The target is dinitrogenase iron-molybdenum cofactor biosynthesis protein from Aminobacterium: MRIAAAVNEPSLTSSIAERFARAPYFVILDEEGTLLETIQNPLLEQGHGAGGAAARLLSKYNIDIVIVPHVGPNAENALKLAGIKYIKAEGLTLKEALIRVKELS

The starting binder is a nanobody (VHH): QVQLQESGGGLVQAGGSLRLSCAASGSVSSKYNMTWYRQAPGKQREWVATMLFGGQKFYASSVEGRFTLSRDNAKNTVYLQMNSLKPEDTAVYYCNLQQGLSDYWGQGTQVTVSS

The site spans the target's Glu9–Ser14 and Glu32–Leu35 loops, strand residues Tyr25 and Leu36–Thr38, and a helix bearing Lys95 and Leu98. Residues are numbered sequentially along each chain, not by an antibody scheme. All structures and binding effects here, however plausible, are computed rather than measured.

## Positions 58 and 103

Does p.Phe58Asp/p.Asp103Tyr give the target a stronger partner than the starting nanobody? No, a weaker one is predicted.

In CDR2, Asp58 gains a hydrogen bond to target Thr38 but loses the phenylalanine's contact with Tyr25. In CDR3, Tyr103 trades a salt bridge with target Lys95 for packing against Leu12, Thr13 and Lys95. Binder Lys31, Thr50 and Gln98 also lose contacts, and neither replacement can be blamed alone.

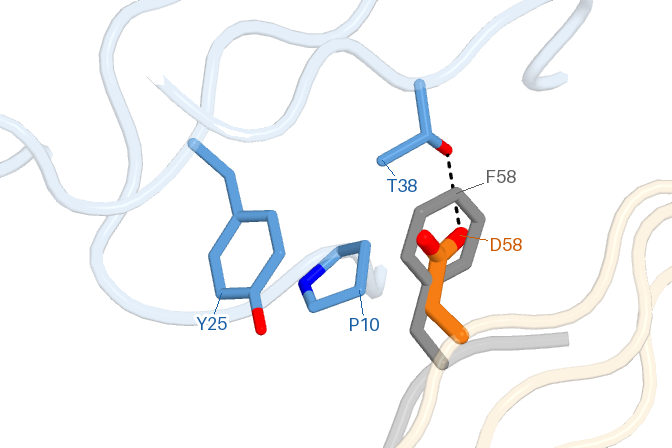
The p.Phe58Asp replacement, old side chain in gray and new in orange, with target Pro10, Tyr25 and Thr38 in blue. Each close-up shows one of several predicted models, with close polar atoms joined by dashes; the text goes by what most predictions agree on, which may be fewer bonds.

## Position 31

Should the p.Lys31Trp variant bind worse than the starting nanobody? Yes, it is expected to.

Lys31 in CDR1 rests against target Thr34, which tryptophan only grazes. The large ring apparently finds no surface to settle on.

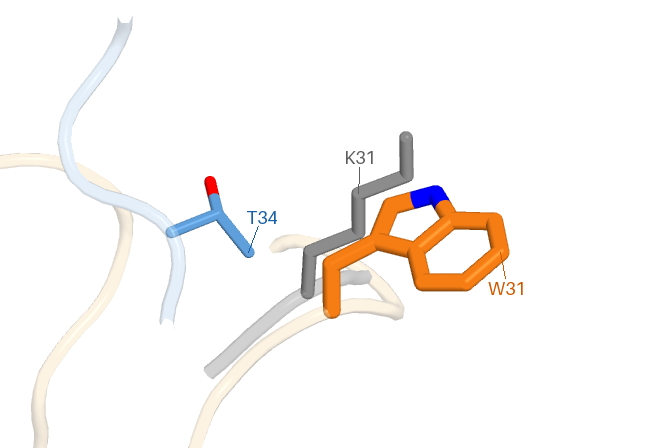
The p.Lys31Trp replacement beside target Thr34.

## Position 58

True or false: relative to the starting nanobody, p.Phe58Ile would favor binding? True, by prediction, and this variant becomes the current lead.

Isoleucine meets the same target residues as phenylalanine: Pro10, Tyr25 and Thr38. Elsewhere, binder Lys31 gains a salt bridge to target Asp30 and binder Gln56 settles against Thr38, while binder Phe53 and Leu101 lose touch with target Leu36 and Gly33, respectively. A smaller side chain that stays hydrophobic may seat this patch better.

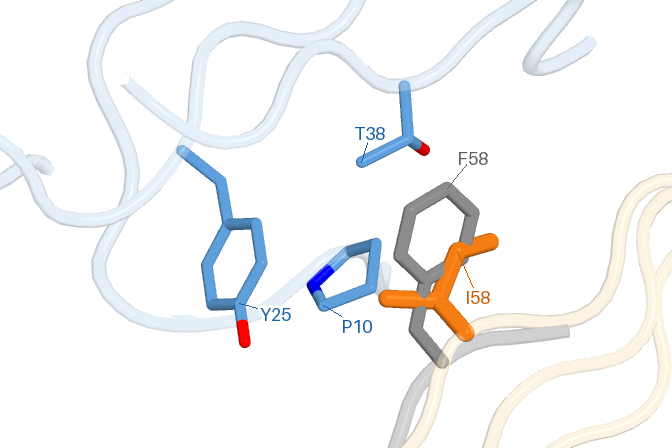
The p.Phe58Ile replacement with target Pro10, Tyr25 and Thr38.

## Position 103

Does binding get worse or better with p.Asp103Met? Most likely neither, as predicted binding about matches the current lead, which stays.

Methionine gives up the salt bridge to target Lys95 and lies against Leu12 and Thr13 instead. The new packing plausibly offsets the lost charge pair.

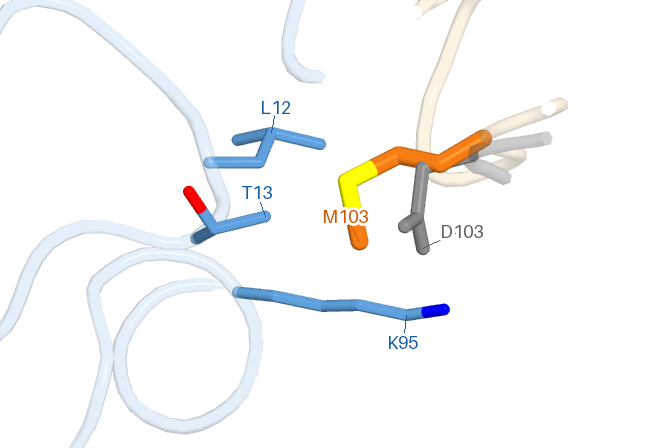
The p.Asp103Met replacement with target Leu12, Thr13 and Lys95.

## Position 33

Does p.Asn33Val make a stronger partner than the current lead? No, it is modelled as a weaker one.

Asn33 in CDR1 brushes target Thr34 and Leu35, and valine brushes only Leu35. Such faint contacts explain little, though valine does lack the amide's capacity to hydrogen-bond.

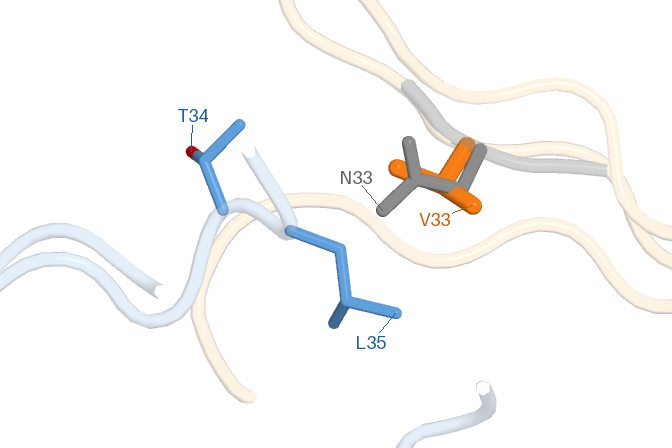
The p.Asn33Val replacement near target Thr34 and Leu35.

## Positions 35 and 56

Should p.Thr35Asn/p.Gln56Ser bind worse than the current lead? Yes, far worse, according to the prediction.

Binder position 35 remains at the fringe of target Pro10 and Ser11. Ser56, probably too short to reach, loses glutamine's packing and backbone hydrogen bond with target Thr38. Binder Thr50 also loses its bond to the backbone of target Pro10. The share due to each replacement is unknown.

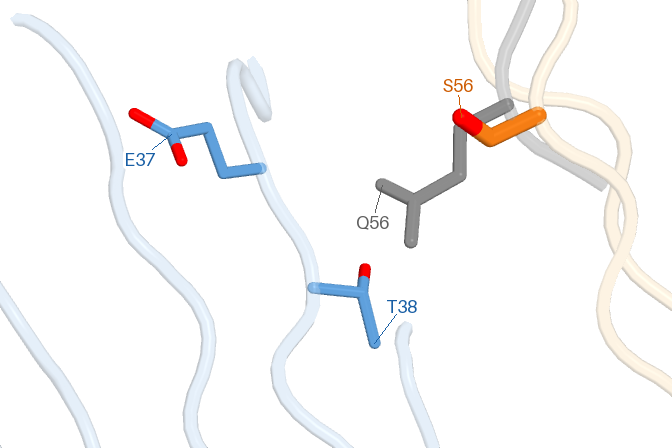
The p.Gln56Ser replacement with target Glu37 and Thr38.

## Position 103 again

True or false: p.Asp103Asn would favor binding over the current lead? False; it is predicted to disfavor binding.

Asparagine keeps roughly the shape of aspartate without its charge. The salt bridge disappears, leaving only glancing contact with target Leu12, Thr13 and Lys95. Unlike methionine, it seems to offer no packing in return.

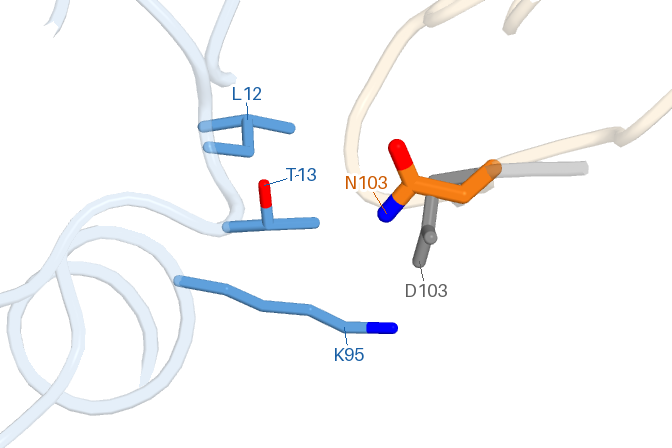
The p.Asp103Asn replacement with target Leu12, Thr13 and Lys95.

## Position 52

Is binding worse or better with p.Leu52Ser? Far worse, as computed.

Leu52 in CDR2 lies against target Leu35 and Glu37, whereas serine keeps only Leu35. Binder Asn33 gains packing against that same leucine, without rescuing the design. The nonpolar bulk of Leu52 probably covers a stretch that a small polar group cannot.

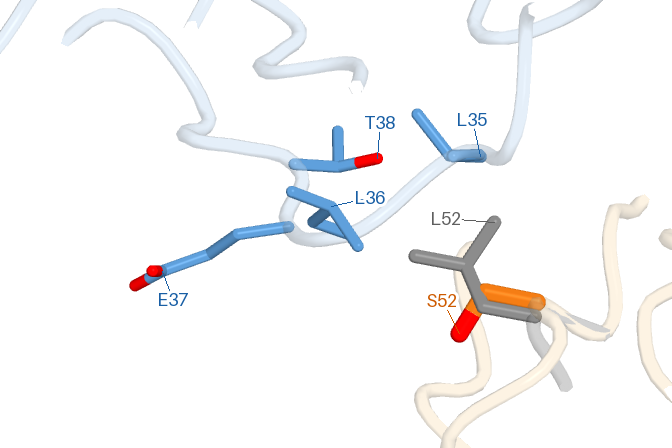
The p.Leu52Ser replacement with target Leu35, Leu36, Glu37 and Thr38.

## Position 102

Does p.Ser102Thr give the target a stronger partner? No, one predicted to be about equivalent, so the current lead stays.

Either side chain only skims target Leu12, so the added methyl group seems to have little to act on.

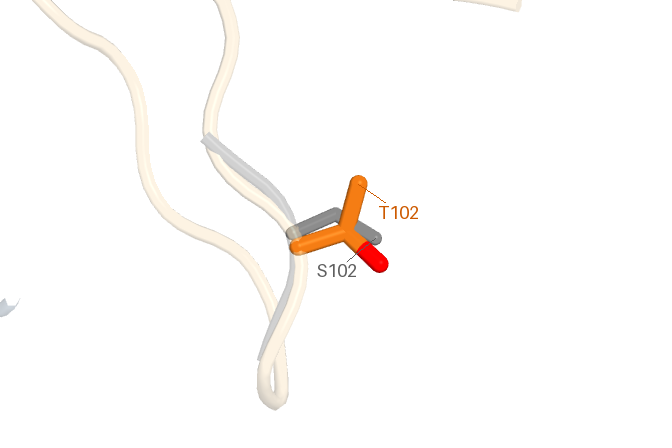
The p.Ser102Thr replacement, with no target residue close enough to draw.

## Positions 33 and 56

Should the p.Asn33Leu/p.Gln56His variant bind worse than the current lead? Yes, its predicted binding is far worse.

In the current lead, binder Asn33 lightly touches target Thr34 and Leu35, and binder Gln56 hydrogen-bonds to the backbone of target Thr38. The variant cannot be placed reliably on the target, so its contacts offer no explanation and neither replacement can be singled out.

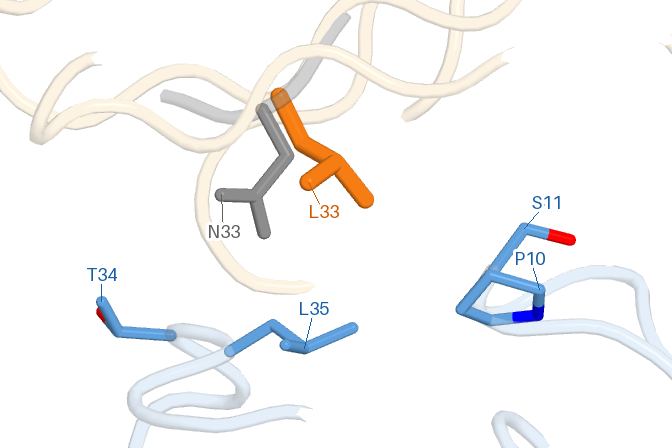
The p.Asn33Leu replacement with target Pro10, Ser11, Thr34 and Leu35.

## Position 100

True or false: p.Gly100Ala would favor binding? False; modelled binding is essentially unaffected, and the current lead keeps glycine.

Both residues make only marginal contact with target Leu12, Glu32 and Gly33. This part of CDR3 appears to have room for a methyl group but no use for one.

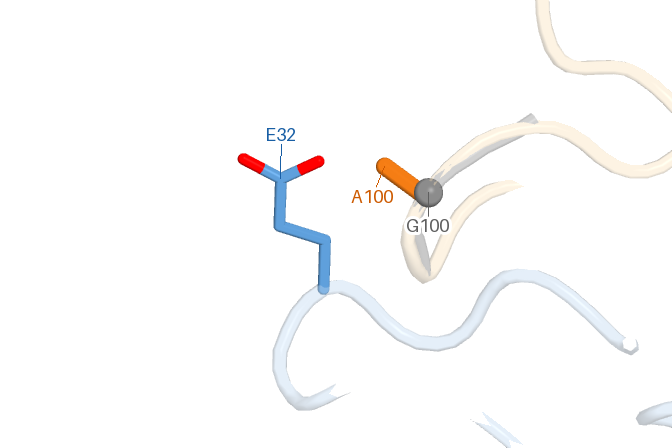
The p.Gly100Ala replacement near target Glu32.

## Position 50

Does p.Thr50Tyr make binding worse or better? It is expected to make it far worse.

Thr50 in CDR2 hydrogen-bonds to the backbone of target Pro10. Tyrosine instead presses against Pro10 and Ser11 and bonds to Ser11, while the binder's framework Tyr37 loses its hydrogen bonds to target Ser11 and Thr13. The bulky ring probably makes its own contacts at the cost of a well-fitted polar network.

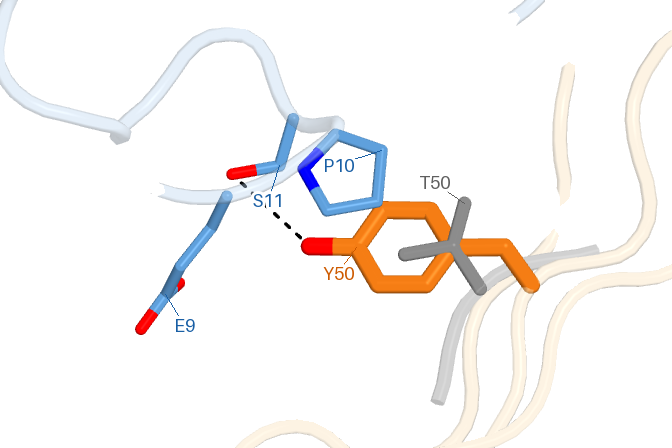
The p.Thr50Tyr replacement with target Glu9, Pro10 and Ser11.

## Position 56

Is the p.Gln56Met variant a stronger partner than the current lead? No, it is computed to be a far weaker one.

Methionine still lies against target Thr38 but loses the hydrogen bond to its backbone. Since the side chains are similar in length, the amide is probably what matters. That fits the poor showing of the serine and histidine variants, although each carried another replacement.

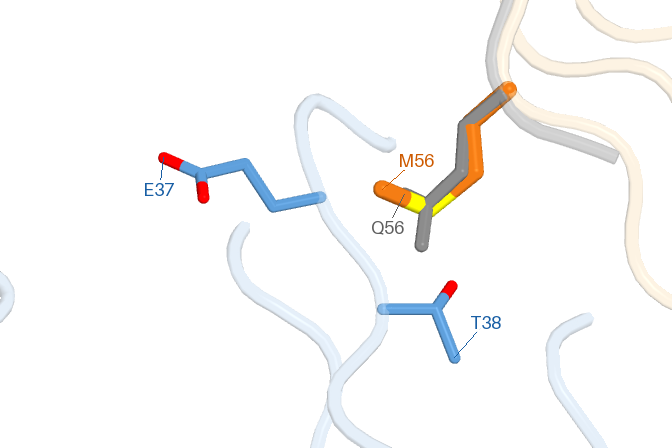
The p.Gln56Met replacement with target Glu37 and Thr38.

## Positions 98 and 103

Should p.Gln98Glu/p.Asp103Met bind worse than the current lead? No, it is predicted to bind better, and both replacements are carried forward.

Binder Glu98 keeps glutamine's packing and hydrogen bonds with target Ser11 and Leu12. Met103 again exchanges the salt bridge to target Lys95 for contact with Leu12 and Thr13. Elsewhere, binder Asn33 gains a hydrogen bond to the backbone of target Leu35, and binder Phe53 regains target Leu36.

Because p.Asp103Met alone is neutral, the gain seems to need Glu98. Glutamate is never tried alone, however, so the benefit may depend on the pair.

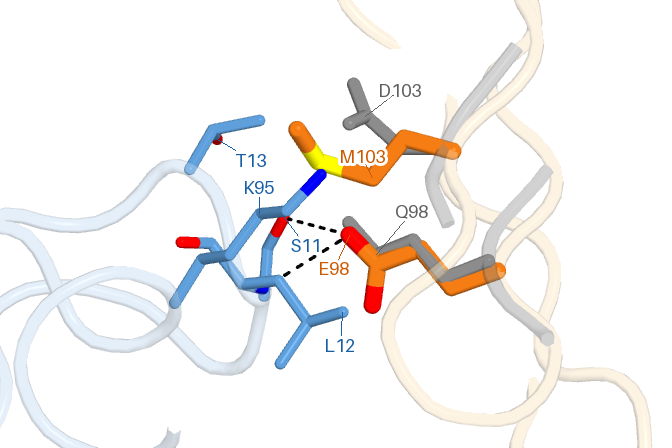
The p.Gln98Glu/p.Asp103Met replacements with target Ser11, Leu12, Thr13 and Lys95.

## Position 102 again

True or false: in this altered CDR3, p.Ser102Thr would favor binding? False; predicted binding is again about the same, and serine stays.

Neither side chain holds a lasting contact with the target. Neighboring binder Leu101 picks up target Gly33, with no evident benefit.

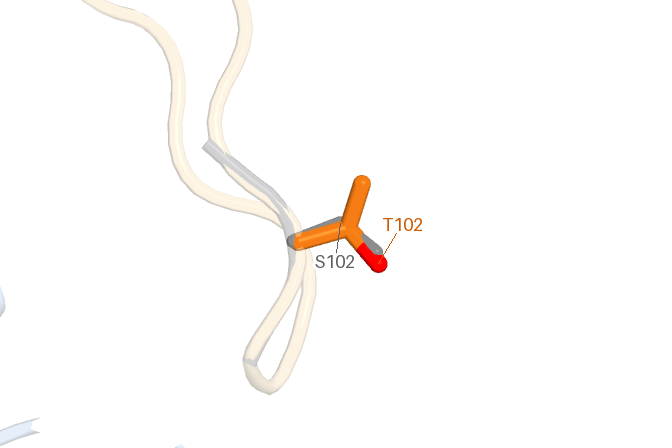
The p.Ser102Thr replacement, with no target residue near enough to show.

## Position 35

Does binding get worse or better with p.Thr35Val? Better, as modelled, and the replacement joins the current lead.

Thr35 in CDR1 hardly reaches target Pro10 and Ser11, whereas valine sits against Ser11. Binder Leu101 and Met103 also gain contact with target Gly33 and Lys95, respectively. Swapping a hydroxyl for a methyl preserves the branched shape and may avoid burying a polar group that has no partner.

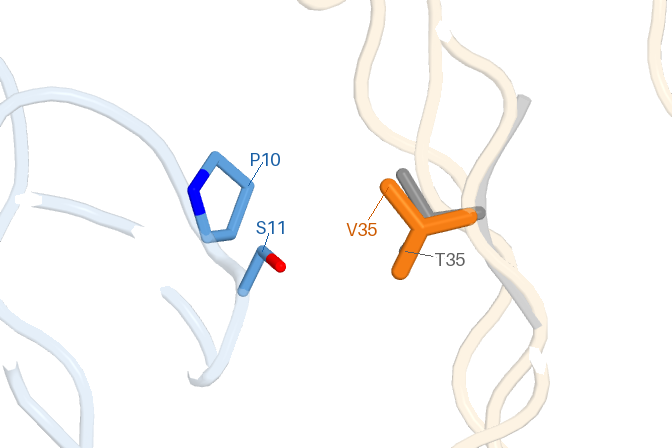
The p.Thr35Val replacement with target Pro10 and Ser11.

## What does this target want from a binder?

The best design overall carries p.Thr35Val/p.Phe58Ile/p.Gln98Glu/p.Asp103Met. Its interface is modelled with confidence, and it is predicted to bind far better than the start.

Its sequence is: QVQLQESGGGLVQAGGSLRLSCAASGSVSSKYNMVWYRQAPGKQREWVATMLFGGQKIYASSVEGRFTLSRDNAKNTVYLQMNSLKPEDTAVYYCNLEQGLSMYWGQGTQVTVSS

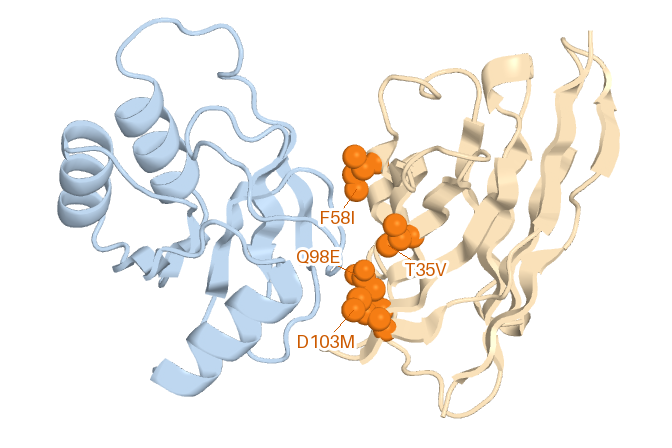
The whole final complex, target in pale blue and binder in pale orange, with side chains that differ from the start as orange spheres.

The predictions favor polar side chains that reach the target's backbone: binder Gln56 to Thr38, Thr50 to Pro10, Asn33 to Leu35 and Glu98 to Leu12. Binder Tyr37 adds hydrogen bonds to target Glu9, Ser11 and Thr13.

Around these, they favor moderately sized hydrophobic side chains on the binder: Val35, Leu52, Ile58 and, together with Glu98, Met103. Binder Trp47, Phe53, Leu101 and Trp105 also line the interface, though no trial tests them. Small changes at binder positions 100 and 102 make little difference.

On the binder, the predictions argue against large rings at 31 or 50, valine at 33, shrinking Leu52 to serine, losing the amide of Gln56, and removing the charge at 103 without supplying packing in its place.